# Reading a minibinder interface on a GAD-like domain

A phenylalanine near the N-terminus of the target, a GAD-like domain-containing protein from Morganellaceae, sits on a helix and meets two helices of an 81-residue minibinder at once. It belongs to a site rich in aromatic rings, with some acidic residues nearby.

Target: MEKENKMRNEFFEAFIDEFGDATTSRYASAEEIKKWEEKLPELLLMYWHDEGWSSYYNGLFTIVNPADYEDVVDEWLEDTYLEDIDIFHAIAINGFGNLYLCGERTGQSVVISPMFNTIFIQKKEIKREHTNKSRNIRAC

Starting binder: MKELLVMLLKTKDPEKRKEIKRMLKAEVMFMAGLNFLLGDDPDEVREMRDEGLKGVDELEHDEETPQAFLDFMFAGGTINQ

Modelled complex:
């Protein structure tokens, strides 16, 4: 209990101590959390409830509601092999428009980078390299 | 991260470089928090965060930016369109 609680808060507490408190847009309701319970990690859902969909460091980083980005994610992943691998949901965005995706089966594994017209892949088991006419996909 | 590294490579003004390095530090630390929320092993998250922070600290104005650090940050496969 104590050890897990410290580890659960450790990383965001360090961020907030250095860079300041989040600005919360709103907190997720119990009904919203229930929608995602078997699709996204429990710690993320608890964070949406307890800390909310929030922006950090003057908007440089934002924890987002995936429902607001489903069309954008669908467009970026269309005609890529990633559609066959998993169902991906946006969970964060940064000030450069990078969307950080979480796969229902694979976890946090994909980053969409509009400035580089590239999709970066973070997990080894889904890494593939190819070029298609619409998007770049890269392993990180 | 990659955007900030490109900006740092192109920026000569010491005050702007300092600001970009602070944003890089913020990104390293924020990504650690996000990865923890997604269920990654806290010990591995901490190790990767600390490695990233060391890399940011080692970034200098033009003369001391280590090529190996840049290669590490830009390593990986891509799908280009």
């Amino acid at each position: 209990m104590e050890k897990e609680n410290k580890m659960r808060n450790e990383f965001f507490e360090a961020f907030i101590d250095e860079f300041g408190d989040a600005t919360t847009s709103r907190y997720a309701s119990a009904e919203e959390i229930k929608k995602w319970e078997e699709k996204l990690p429990e710690l993320l859902l608890m964070y949406w409830h307890d800390e909310g969909w929030s922006s950090y460091y003057n908007g440089l980083f934002t924890i987002v509601n995936p429902a607001d980005y489903e069309d954008v994610v669908d467009e970026w992943l269309e005609d890529t092999y990633l559609e066959d691998i998993d169902i991906f949901h946006a969970i964060a965005i940064n000030g450069f428009g990078n969307l950080y995706l979480c796969g229902e089966r694979t976890g946090q594994s994909v980053v969409i980078s509009p400035m580089f017209n590239t999709i970066f892949i973070q997990k080894k088991e889904i890494k593939r390299e190819h070029t298609n006419k619409s998007r770049n996909i890269r392993a990180c | 991260m990659k955007e900030l590294l490109v900006m740092l490579l192109k920026t000569k003004d010491p005050e702007k470089r300092k600001e970009i390095k602070r944003m890089l530090k913020a990104e390293v630390m924020f990504m650690a928090g996000l990865n923890f929320l997604l269920g990654d092993d806290p010990d591995e998250v901490r190790e990767m965060r600390d490695e990233g922070l060391k890399g940011v600290d080692e970034l200098e104005h033009d003369e001391e930016t280590p090529q190996a650090f840049l290669d590490f940050m830009f390593a990986g496969g891509t799908i280009n369109q």

All structures here are computer models, and their effects on binding are predicted rather than measured. Each variant is compared with the parent sequence, the best design up to that point.

## F36->E

What happens when an acid replaces this ring in the binder's second helix?

Result: Predicted binding is about the same. The phenylalanine touches target M7, F11 and L43. Glutamate keeps F11 and hydrogen-bonds to target N9, which may offset the lost nonpolar contact.

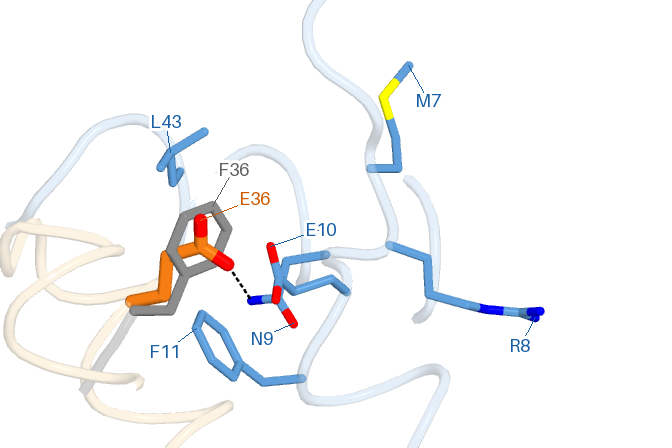
F36->E beside target M7, N9, F11 and L43, with the old side chain gray, the new one orange and target residues blue. In every panel, a dashed line is a polar contact in that particular model; only those that persist from model to model count as bonds in the text.

## I79->T

How does threonine fare in the binder's C-terminal strand?

Result: The substitution is predicted to leave binding much as it was. Isoleucine rests against target Y81 and I137, whereas the smaller, more polar threonine finds no lasting partner.

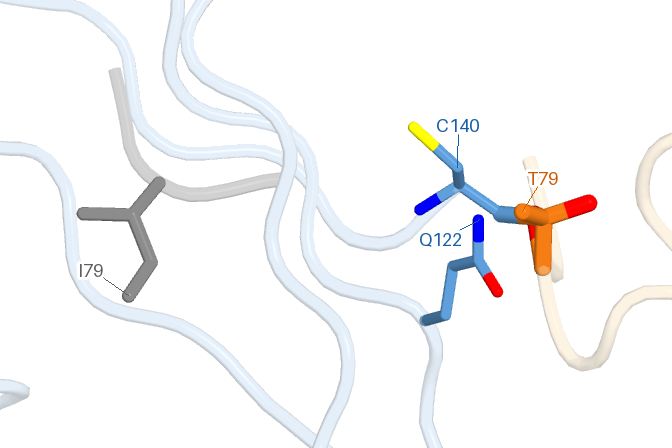
I79->T near target Q122 and C140, with the old binder overlaid on the new pose.

## R49->M

What does removing this charge from the binder's third helix do?

Result: No clear change in binding is predicted. Both side chains lie against target F11, suggesting that arginine's hydrocarbon stem, which methionine mimics, makes the contact.

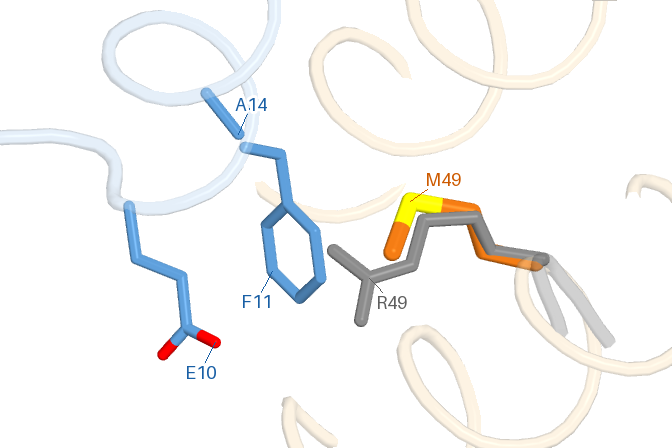
R49->M with target E10, F11 and A14.

## L37->V

What follows from shortening this leucine in the binder's second helix?

Result: Modelled binding holds steady. Valine gives up target F12 but still reaches L43, L44 and Y47. The backbone hydrogen bond to target L44 survives, so much of the original fit remains.

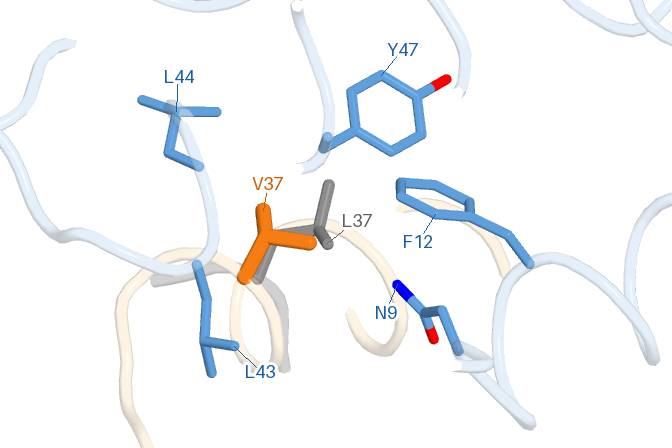
L37->V among target F12, L43, L44 and Y47.

## F36->Y

How does a hydroxyl on this second-helix ring affect the binder?

Result: It is predicted to make little difference to binding. Tyrosine keeps target F11 and L43 and trades target M7 for N9, as might be expected of a similar ring with a polar tip.

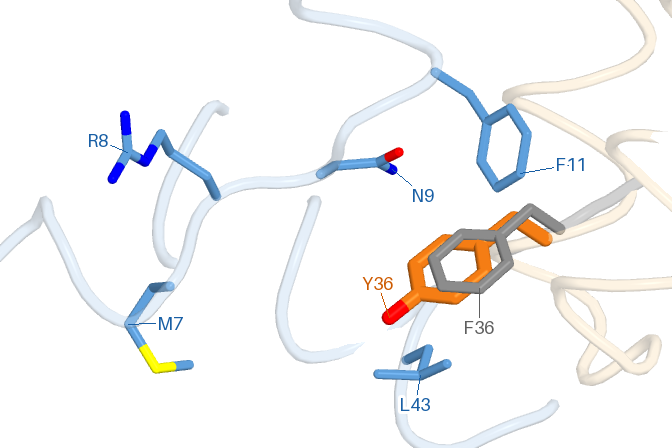
F36->Y with target M7, N9, F11 and L43.

## F36->V

And what about a small, branched side chain at the same position?

Result: Binding is again predicted to be essentially unchanged. Valine loses target M7 and L43 but retains F11, the contact shared by every residue tried here.

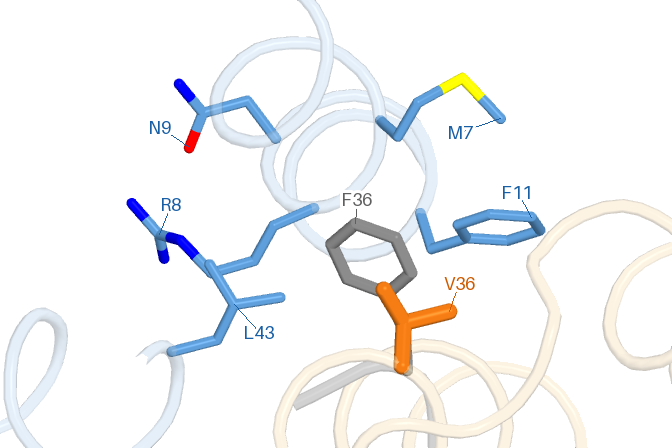
F36->V with target M7, F11 and L43.

## M29->D

What is the effect of aspartate midway along the binder's second helix?

Result: This substitution is predicted to weaken binding. Methionine nestles against target A14, F15 and F19, while aspartate only grazes F19 and Y57. The binder repositions, and its E3 loses a hydrogen bond to target N98. A short, charged group probably suits this oily patch poorly.

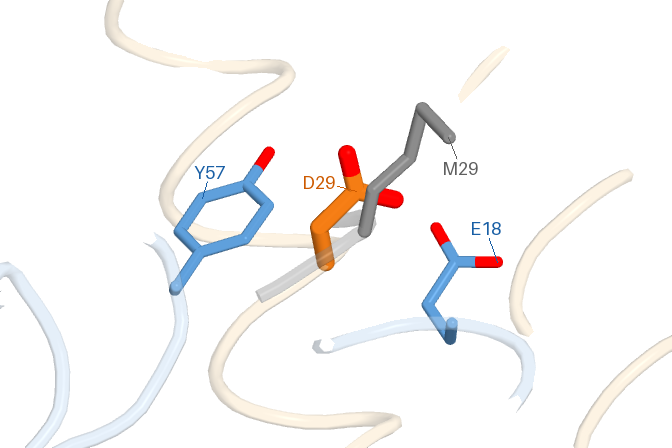
M29->D near target E18 and Y57, with the old binder overlaid on the new pose.

## I79->Q

How does a longer polar residue do in the binder's strand?

Result: Predicted binding stays level. Like threonine, glutamine loses target Y81 and I137 without settling elsewhere, so those contacts seem to contribute little in this parent sequence.

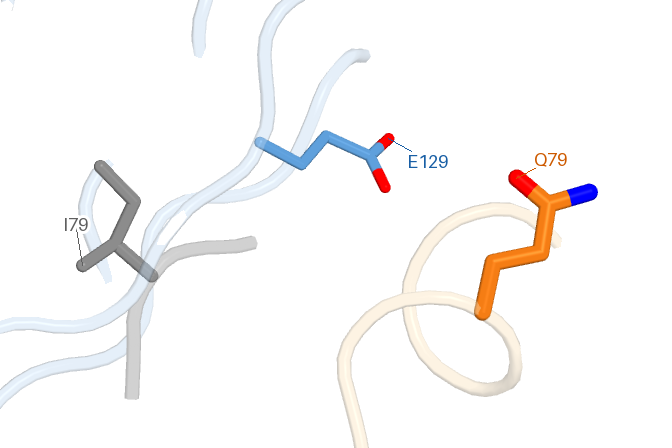
I79->Q near target E129, with the old binder overlaid on the new pose.

## Q81->H

What does histidine do at the binder's last position?

Result: The variant is predicted to bind about as well as the parent sequence. Glutamine only brushes the target. Histidine lies against target W76 and N117, with hydrogen bonds to both backbones. These added contacts do not explain the flat outcome.

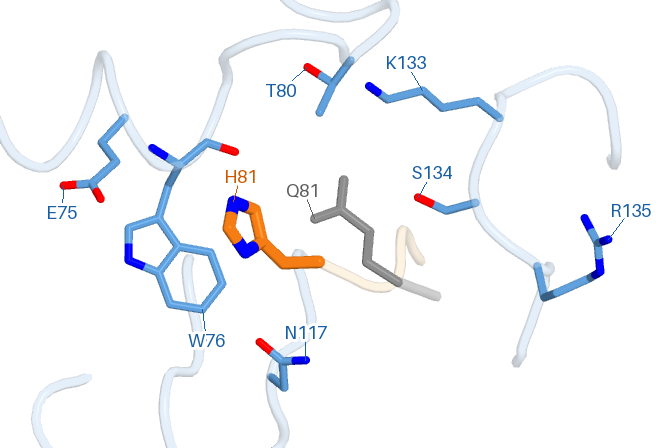
Q81->H with target W76, T80 and N117.

## R22->E

What follows a charge reversal in the binder's second helix?

Result: Weaker binding is predicted. Arginine forms a salt bridge with target E18, hydrogen-bonds to its backbone and touches target F19. Glutamate holds none of these, and the binder settles differently. Repulsion from E18 is a plausible cause.

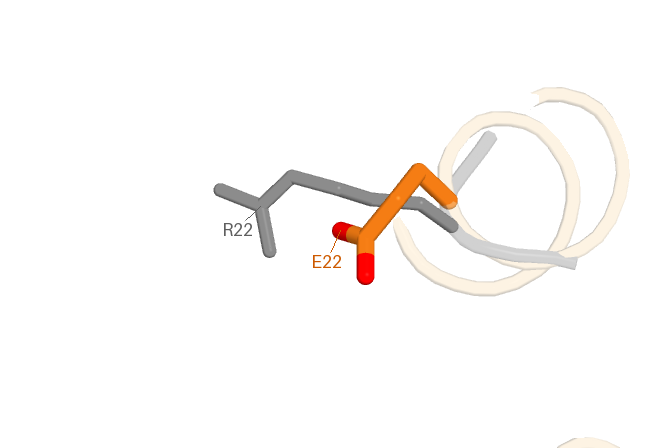
R22->E with the old binder overlaid on the new pose and no target residue close enough to draw.

## L38->I

What happens when this second-helix leucine of the binder becomes its isomer?

Result: The swap is predicted to be roughly neutral for binding. Contact moves from target P41 and I91 to C102, apparently exchanging one nonpolar fit for a comparable one.

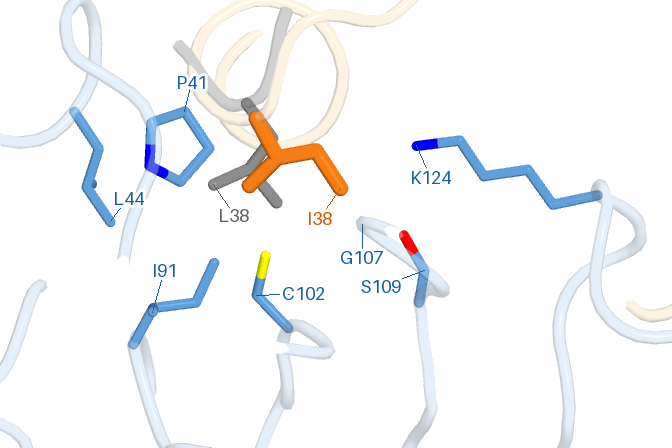
L38->I among target P41, I91 and C102.

## N80->Y

How does an aromatic ring fare in the binder's strand?

Result: Computed binding hardly moves. Asparagine skims several target residues, including T118 and I137, and tyrosine skims only I137. The larger ring appears to find no pocket.

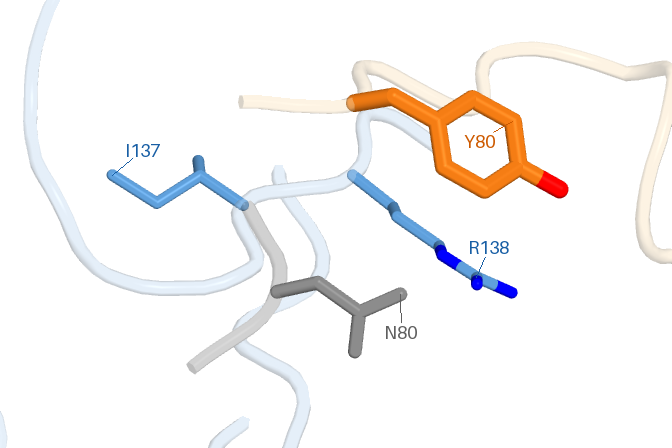
N80->Y near target I137 and R138, with the old binder overlaid on the new pose.

## F74->H

What does a more polar ring do in the loop before the binder's strand?

Result: It is predicted neither to strengthen nor to weaken binding appreciably. Phenylalanine has no consistent partner here, and histidine meets target F120, a contact that seems to add little.

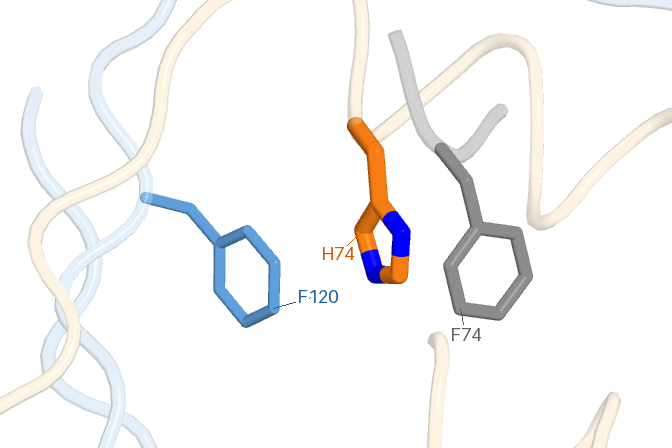
F74->H beside target F120, with the old binder overlaid on the new pose.

## R22->V

How does valine compare with this arginine in the binder's second helix?

Result: Binding is predicted to remain similar. Valine loses the bonds to target E18 and makes only glancing contact with F19 and Y57. The salt bridge thus looks dispensable, suggesting that glutamate's problem was its negative charge.

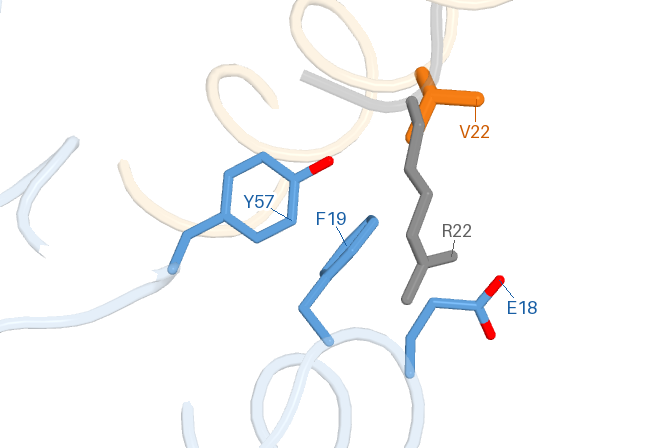
R22->V with target E18, F19 and Y57.

## V45->I

What does one extra carbon do in the binder's third helix?

Result: The substitution is predicted to strengthen binding, and this variant becomes the parent sequence. Both residues touch target F11, but isoleucine may cover the ring more fully. Elsewhere, binder F30 gains target A92 and binder F74 gains target V111 and I121, so the benefit may not be purely local.

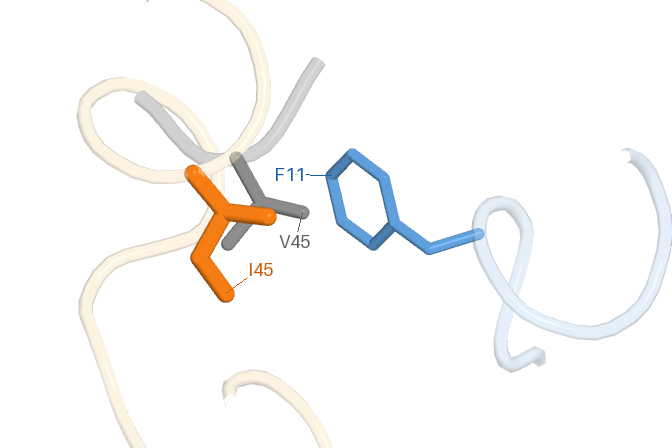
V45->I against target F11.

## N35->A

What comes of trimming this asparagine in the binder's second helix?

Result: Predicted binding matches the new parent sequence fairly closely. Alanine gives up hydrogen bonds to target S109 and Q122. Such bonds can be worth little when water offers alternative partners.

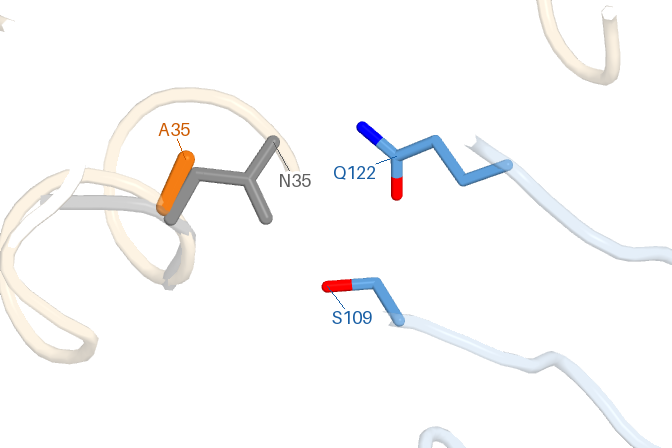
N35->A with target S109 and Q122.

## N80->E

What does an acid do at this position in the binder's strand?

Result: Glutamate is predicted to strengthen binding, and it joins I45 in the parent sequence. Asparagine now hydrogen-bonds to target T118; glutamate keeps that bond and also leans against the threonine. Its longer, flexible polar side chain may fit more snugly, whereas tyrosine, tried in an earlier parent sequence, did not engage T118.

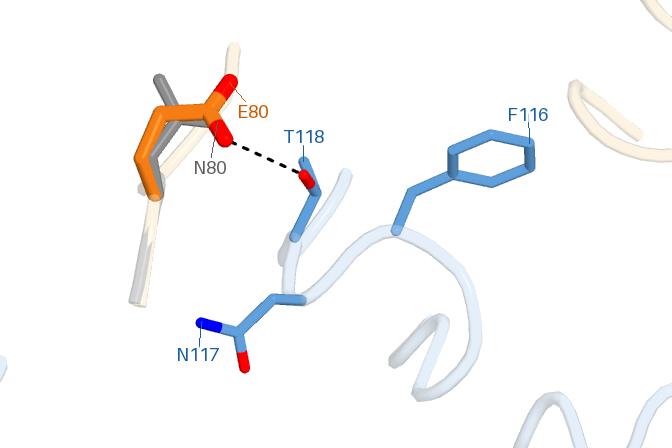
N80->E with target F116, N117 and T118.

## E3->I

How does a hydrophobic residue fare here in the binder's first helix?

Result: The change is predicted to weaken binding, so E3 stays. Isoleucine preserves contact with target F96, M115 and F116 but cannot make glutamate's hydrogen bonds to target N98 and S113. Those polar groups probably need a partner despite their oily surroundings.

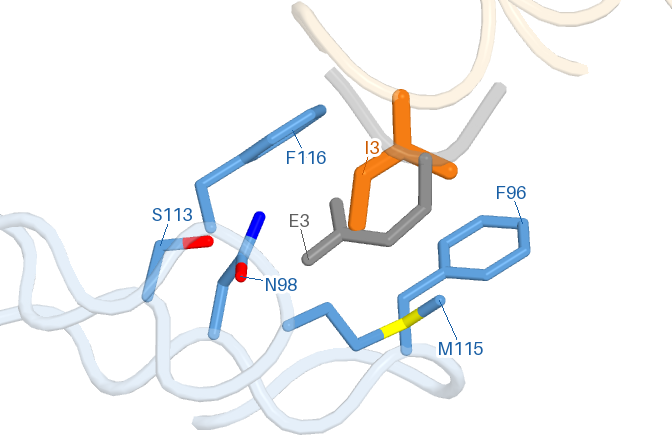
E3->I among target F96, N98, S113, M115 and F116.

## The final design

The best design carries V45->I/N80->E and is predicted to bind far more strongly than the starting binder, with a confidently modelled interface.

Final binder: MKELLVMLLKTKDPEKRKEIKRMLKAEVMFMAGLNFLLGDDPDEIREMRDEGLKGVDELEHDEETPQAFLDFMFAGGTIEQ

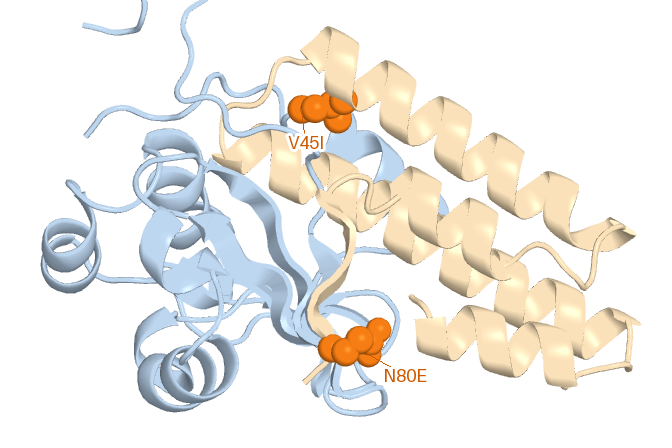
The final complex, with the target pale blue, the binder pale orange and the substituted side chains as orange spheres.

## What this target wants

The predictions favor nonpolar cover for the target's aromatic patches. Binder M29 suits target A14, F15 and F19, and isoleucine at binder position 45 does better than valine beside target F11. Binder F30 also contacts target F12, F15 and F61, though it was never varied.

They also favor well-placed polar groups: glutamate at binder position 3 for target N98 and S113, and at position 80 for target T118. In the final model, the binder's strand pairs through its backbone with target I119 and I121.

Binder positions 35 to 38, 49, 74, 79 and 81 tolerated the substitutions tried, as did position 22 with valine. The predictions argue against an acid at binder position 22 near target E18, aspartate in place of binder M29, and a purely hydrophobic replacement for binder E3.